# Substitutions in a nanobody against rice bifunctional nuclease 1

The starting design was a 121-residue nanobody (VHH) modeled with its CDR2 and CDR3 against the BFN domain of bifunctional nuclease 1 from Oryza sativa subsp. japonica. All structures and binding outcomes here were computed, not measured.

Target sequence: CVQNNPRVLRLRDSAPHHAIVLKMEDGSDLLLPIIVMETPSIMLLAALRNIRIPRPTIYNVVKEMTERMGYAVRLVRITEMVHDAYYSRLYLAKIGNEEETISLDLKPSDAINIAFRCKVPIQVNRRIAYNNGLKV

Starting nanobody: QVQLVETGGGLVQPGGSLRLSCTASGFSIYEYRMHWVRQAPGKGLEWLSSIFGDDSDISYADSVKGRFTISRDNAKNTLYLQMNSLQPDDTAVYFCARDRSPIRLGVIKYWGQGTQVTVSS

Predicted structure:
Amino acid sequence: CVQNNPRVLRLRDSAPHHAIVLKMEDGSDLLLPIIVMETPSIMLLAALRNIRIPRPTIYNVVKEMTERMGYAVRLVRITEMVHDAYYSRLYLAKIGNEEETISLDLKPSDAINIAFRCKVPIQVNRRIAYNNGLKV
Amino acid sequence: QVQLVETGGGLVQPGGSLRLSCTASGFSIYEYRMHWVRQAPGKGLEWLSSIFGDDSDISYADSVKGRFTISRDNAKNTLYLQMNSLQPDDTAVYFCARDRSPIRLGVIKYWGQGTQVTVSS
């Protein structure tokens, strides 16, 4: 698995669609574009630019809710690609017991938004990064 | 209770094949990185192979690449190691192992008791 930094790229010819671009940090310099809907991309872009939003987003609510229930988000992993869709999992561990973990399926756009706000790694399975990544 | 039980070891002639099985209980093998590791007589542990998730993250040590194949059956919660072209220096106790957590990969905590594989004429 490879940790990365997300970026948002707008697709002029595919409105309202955008791409979240993950740059691999393993020295490969691969870029993995993930096509997403407009709303998650705008929400991520606002977070990336540190733009303050007056009311909590659903992603902030998820962070707070899981923490109040005794679990902390630990990472997001892009785990597979089926046809043209990427799949991801959100991993949480019980606060005070790192061996007690849960995970759940999420669309990459939502998982990445949560991971960024929780300040946890976004990982990509090496096979996916290698098979689908673009060399710069 | 995390349990790993290896079976399928035995005596085989050089050039032969053997399939090891590891039945897991107390957790789902799909959710954790699983490993095969061996220990030859008088030697340290040698990592052989790992598998994680839906088969998208499979790795092999150079010493077994092309001869050994890791696989699993999630419905039976069972991990396999198909060993082909066995040679006498493959003689060892073979262990099934699980990472401590799916979050911090590569930190092995849980082990089976092992199964003996002996390759000799």

Numbering runs sequentially along each chain, without an antibody scheme. In CDR3, Ile103 lay against the target's strand residues Arg74, Leu75, Tyr91 and Thr101. Neighboring Pro102 touched the last two and made a backbone hydrogen bond to target Arg77. The binder's Arg100 and Lys109 formed salt bridges with Glu99 in a target loop, and binder Tyr110 hydrogen-bonded to it. In CDR2, Phe52 rested on target Arg77, Asp54 sat against target Glu80, and Ser56 hydrogen-bonded to the target.

## S56G

Modeling suggested that, with S56G, the binder retained its affinity, and the starting design remained the reference, the best design so far. Ser56 had hydrogen-bonded to the target's Thr79 backbone and Asn125. Glycine has no hydroxyl to offer, but the mutant could not be placed reliably, so contacts did not explain the tie.

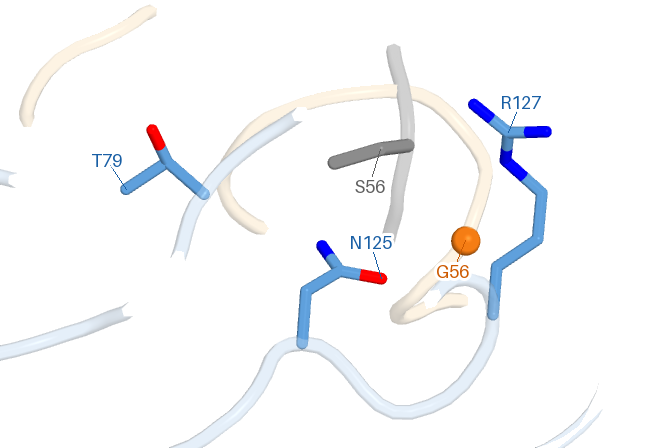
S56G with the old side chain in gray, the new residue in orange, and target Thr79, Asn125 and Arg127 in blue. Throughout, dashed lines are the polar contacts of just the one model drawn; the text goes by what most predictions agree on, which may be fewer bonds.

## D54S+R100K+R104Y

Against the target, D54S+R100K+R104Y was predicted to perform better than the reference, and it was carried forward. Ser54 removed a negative charge from beside target Glu80 and only grazed target Thr79. Lys100 still lay against target Glu99, without the salt bridge. Tyr104 brushed target Arg74 and Glu98, where arginine had made no lasting contact.

Binder Ser56 traded target Asn125 for a backbone hydrogen bond to Arg127, and binder Phe52 left target Arg77. Relief of charge repulsion may have helped, but no substitution was isolated.

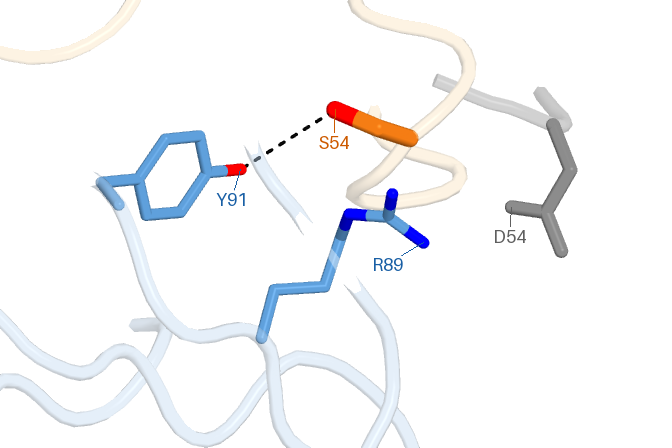
D54S near target Arg89 and Tyr91, with the old binder overlaid on the new pose.

## Y30S

With Y30S, predicted binding stayed put, and so did the reference. Neither residue at this CDR1 position held on to the target, suggesting that the ring was dispensable. Binder Phe52 regained target Arg77, and binder Ser54 and Asp57 hydrogen-bonded to target Glu80 and Asn125 respectively, to no net benefit.

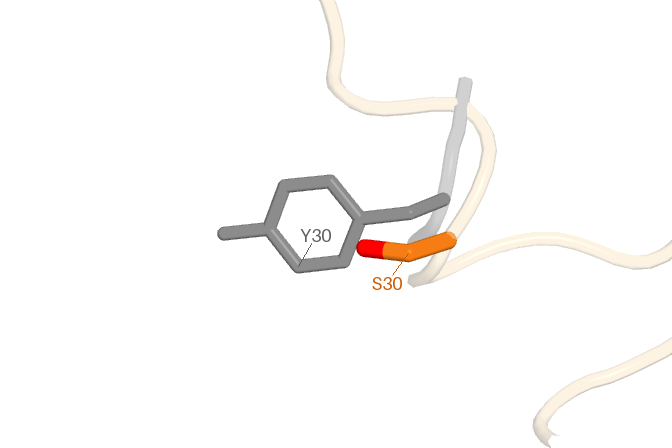
Y30S, with no target residue near enough to draw.

## Y32N

The computed call for Y32N was that binding fell sharply. Tyr32 in CDR1 had only skimmed target Glu99 and Thr101, and the mutant had no dependable pose. Such light contacts hardly explain the loss, so the ring may have supported the binder's own loops.

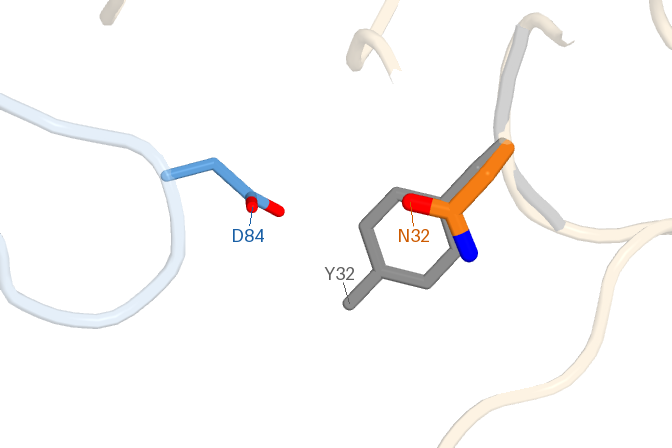
Y32N near target Asp84, with the old binder overlaid on the new pose.

## S54W

Modeling indicated that the binder kept its affinity upon S54W, which was not adopted. Serine had grazed target Thr79, whereas tryptophan lay against target Glu80. Binder Phe52 met target Arg77, and binder Ser56 gained hydrogen bonds to target Thr79 and Asn125. Position 54 apparently had room for bulk without rewarding it.

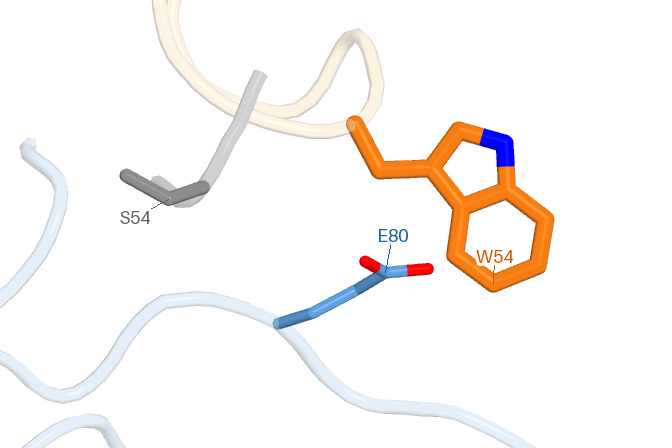
S54W near target Glu80, with the old binder overlaid on the new pose.

## G53F+S54D+K100R

In the models, G53F+S54D+K100R performed on par with the reference, which stood. Phe53 in CDR2 covered target Arg77 and Thr79, where glycine had made no steady contact. Arg100 restored the salt bridge to target Glu99, while Asp54 lost serine's faint contact.

Binder Asp55 and Ser56 gained backbone hydrogen bonds to target Arg127 and Asn125 respectively. However, Ser56 lost its bond to Arg127, binder Lys109 lost its packing against Glu99, and binder Arg33 approached the like-charged target Arg126. Gains and costs may have canceled.

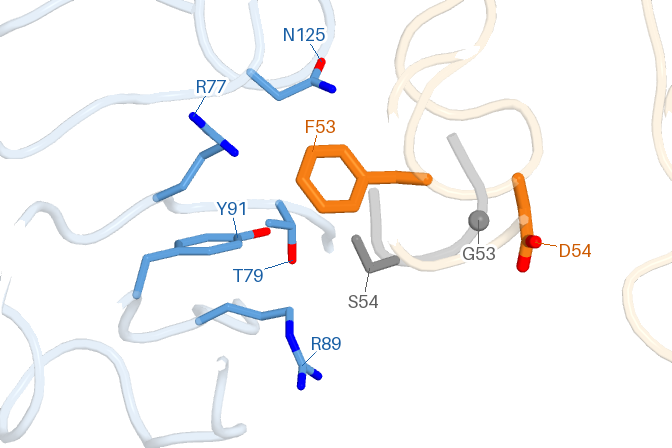
G53F and S54D with target Arg77, Thr79, Arg89, Tyr91 and Asn125.

## S54D+K100R+L105P

With S54D+K100R+L105P, predicted binding went far down. Leu105 in CDR3 had lightly touched target Arg77, and the mutant could not be positioned with confidence. The other two substitutions had just been tolerated alongside G53F, so proline was the likeliest cause, perhaps because it constrained the CDR3 backbone.

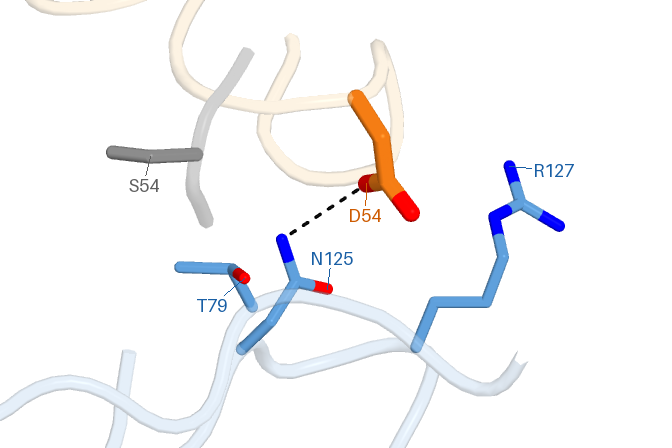
S54D near target Thr79, Asn125 and Arg127, with the old binder overlaid on the new pose.

## R33N+I103L+Y104R

The prediction for R33N+I103L+Y104R was flat binding, and the reference was kept. Leu103 occupied the same strand patch as isoleucine, as might be expected of a similar hydrophobic side chain. Position 33 in CDR1 had no steady contact either way, and Arg104 gave up tyrosine's light ones. Binder Phe52 met target Arg77, and CDR2 gained hydrogen bonds to target Glu80 while losing that to target Arg127.

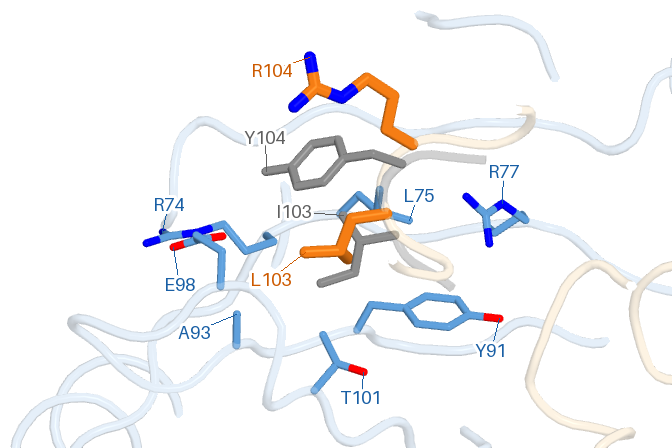
I103L and Y104R with target Arg74, Leu75, Arg77, Tyr91, Ala93, Glu98 and Thr101.

## Y30S+G53L+S101T

Modeling suggested that, upon Y30S+G53L+S101T, the binder gained a little affinity, and this mutant became the reference. Unlike glycine, Leu53 reached target Thr79, and binder Phe52 settled against target Arg77. Ser30 stayed clear of the target. The binder's new Thr101 in CDR3, like serine, skimmed target Glu98 and Thr101, while binder Pro102 lost its packing against the latter.

Added CDR2 packing is a plausible explanation, since Y30S alone had been neutral, but G53L and S101T were never separated.

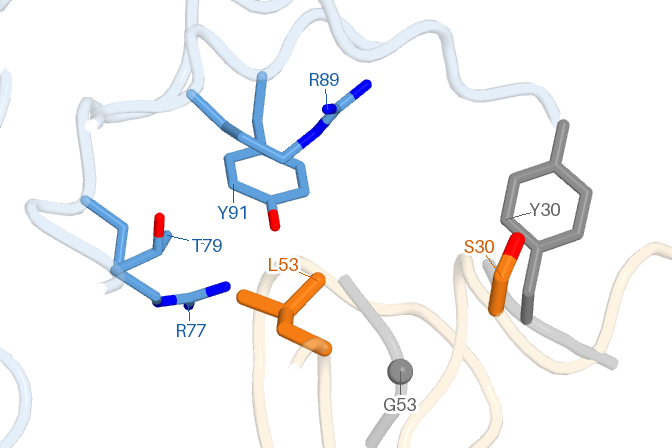
G53L and Y30S with target Arg77, Thr79, Arg89 and Tyr91.

## R33F+I103L+Y104R

The R33F+I103L+Y104R mutant was predicted to perform far worse than the reference. It gave no trustworthy pose. The same CDR3 pair had been tolerated with Asn33, which cast suspicion on Phe33, although the reference had changed since. Binder Arg33 had no steady target contact, so any harm may have been indirect.

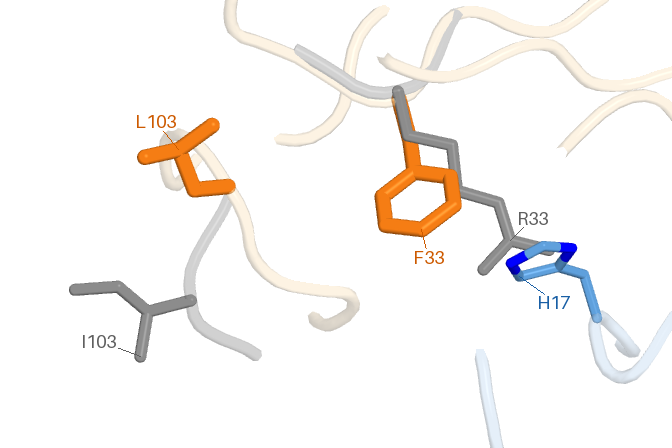
I103L and R33F with target His17, the old binder overlaid on the new pose.

## F52S+L53N+Y110S

With F52S+L53N+Y110S, computed binding dropped steeply. Phe52 and Leu53 had rested against target Arg77 and Thr79, and Tyr110 had hydrogen-bonded to target Glu99. Small polar replacements probably weakened both the CDR2 and CDR3 contacts, but the pose was uncertain and the loss could not be apportioned.

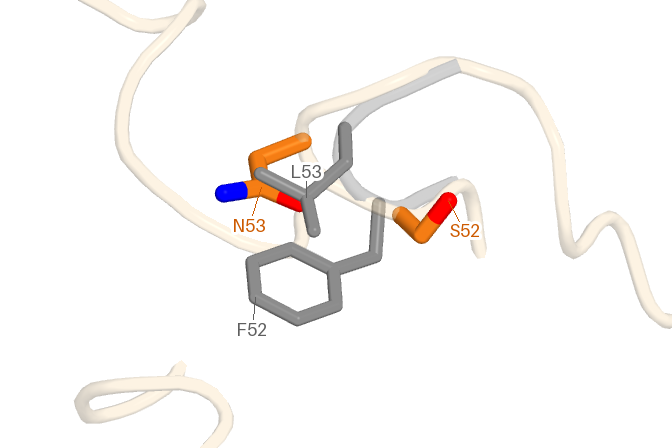
L53N and F52S, with the old binder overlaid on the new pose and no target residue near enough to draw.

## I103L

For I103L alone, the modeled call was unchanged binding, so isoleucine stayed. Leucine kept the contacts with target Arg74, Leu75, Tyr91 and Thr101. That threonine also gained a hydrogen bond from binder Tyr32 and contact with binder Pro102. The patch seemed to accept either branching pattern.

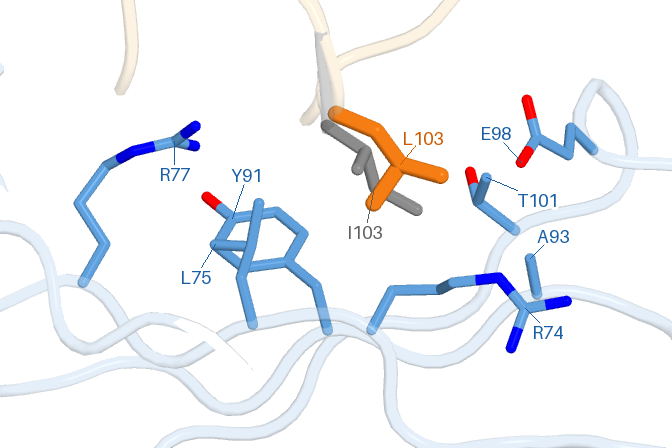
I103L with target Arg74, Leu75, Arg77, Tyr91, Ala93, Glu98 and Thr101.

## F52S+K100R+Y104N

Modeling suggested that the binder lost much of its affinity upon F52S+K100R+Y104N. No reliable pose emerged. The substitutions removed the ring lying on target Arg77 and the one brushing target Arg74 and Glu98. Earlier designs had accommodated Arg100, and both mutants containing F52S fared badly, which implicated the loss of Phe52 without isolating it.

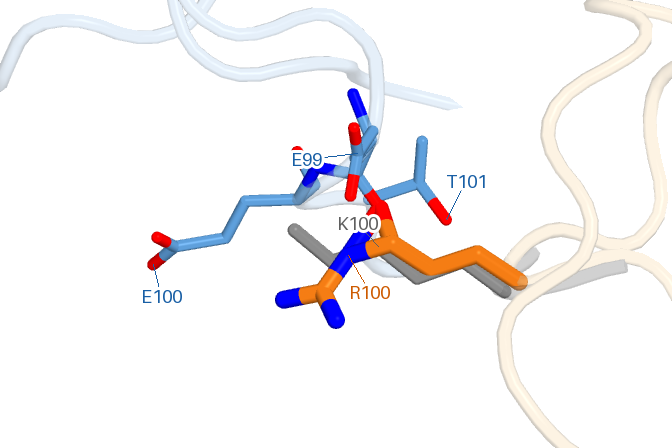
K100R near target Glu99, Glu100 and Thr101, with the old binder overlaid on the new pose.

## V107E

Against the target, V107E was predicted to do slightly better than the reference, and it was carried forward. Neither valine nor glutamate at this CDR3 position made a steady target contact, so the contacts left the gain unexplained.

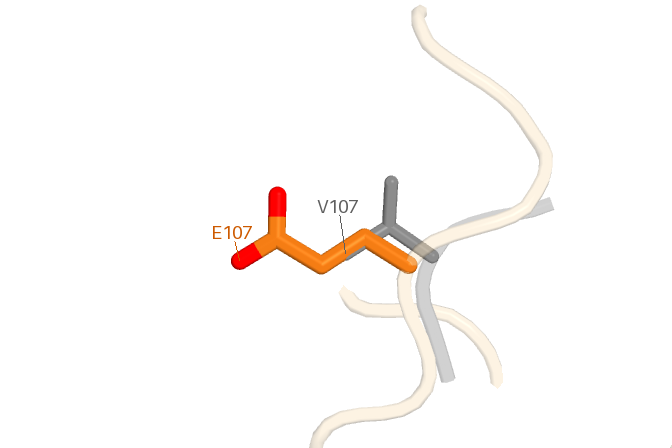
V107E, with no target residue near enough to draw.

## D57L+I103L+Y104M

With D57L+I103L+Y104M, expected binding went down sharply. Asp57 in CDR2 had only grazed target Asn125, Tyr104 had been similarly peripheral, and the mutant's placement was unresolved. Because I103L alone had been neutral, D57L, Y104M or the combination was probably responsible.

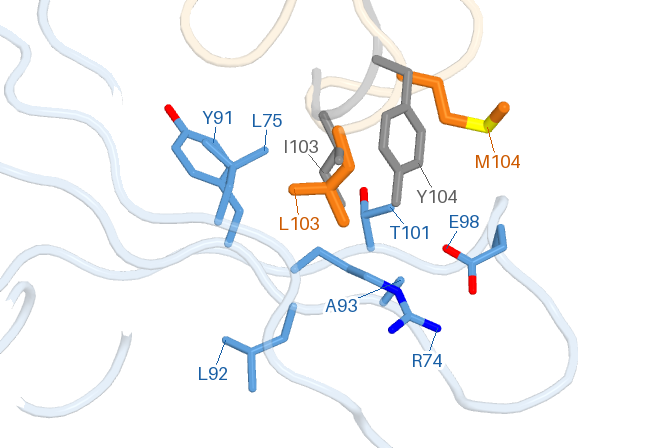
I103L and Y104M with target Arg74, Leu75, Tyr91, Leu92, Ala93, Glu98 and Thr101.

## F52E+S56E+Y110R

The call for F52E+S56E+Y110R was a large fall in predicted binding. Phe52 had lain on target Arg77, while Ser56 and Tyr110 had hydrogen-bonded to target Arg127 and Glu99. Each new charge was opposite to that of the old partner, yet no convincing pose formed. Shape and hydrogen-bond geometry may have mattered more than charge pairing.

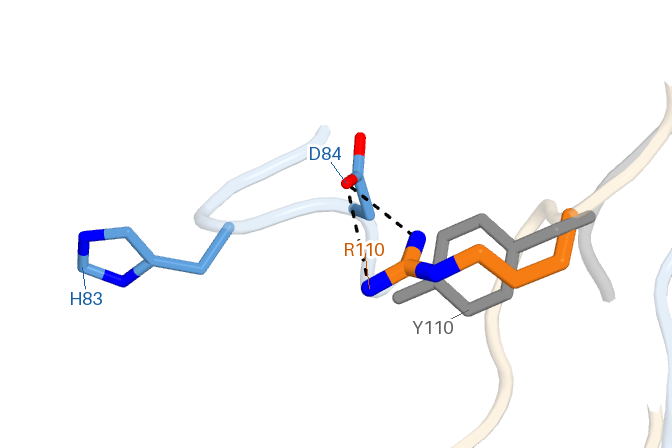
Y110R near target His83 and Asp84, with the old binder overlaid on the new pose.

## Y30S+G53L+D54S+R100K+S101T+R104Y+V107E

The best design was the V107E mutant, which carried all of these substitutions. It was predicted to bind far better than the starting design, with moderate confidence in its modeled interface.

Final nanobody: QVQLVETGGGLVQPGGSLRLSCTASGFSISEYRMHWVRQAPGKGLEWLSSIFLSDSDISYADSVKGRFTISRDNAKNTLYLQMNSLQPDDTAVYFCARDKTPIYLGEIKYWGQGTQVTVSS

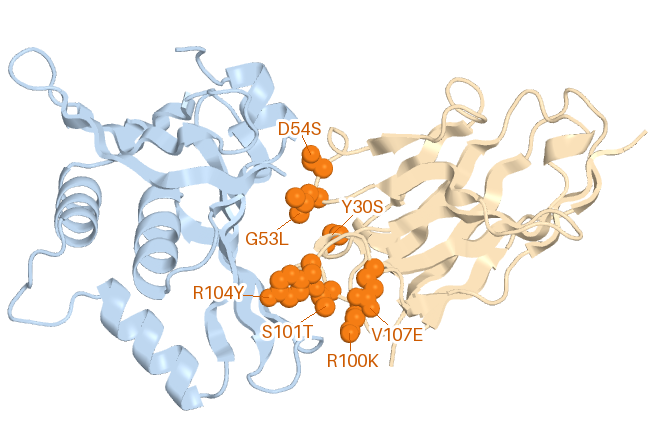
The final complex, with the target in pale blue, the binder in pale orange and side chains that differ from the start as orange spheres.

## What the target wants from a binder

The predictions favored an aliphatic residue, isoleucine or leucine, at binder position 103 against target Arg74, Leu75, Tyr91 and Thr101. Beside it, Pro102, which was never varied, met target Tyr91 and made a backbone hydrogen bond to target Arg77. Target Glu99 was held by lysine or arginine at binder position 100, a salt bridge from Lys109 and a hydrogen bond from Tyr110.

In CDR2, the favored arrangement put aromatic Phe52 on target Arg77, hydrophobic Leu53 on target Thr79 and small, polar Ser56 at target Arg127, though glycine at 56 had tied in the starting design. An uncharged residue at 54 appeared to suit the neighborhood of target Glu80.

The predictions argued against replacing binder Tyr32 with asparagine, despite its light contacts. They also disfavored combinations that put serine or glutamate at 52, proline at 105, phenylalanine at 33, or leucine at 57 with methionine at 104, although none of these was tested alone.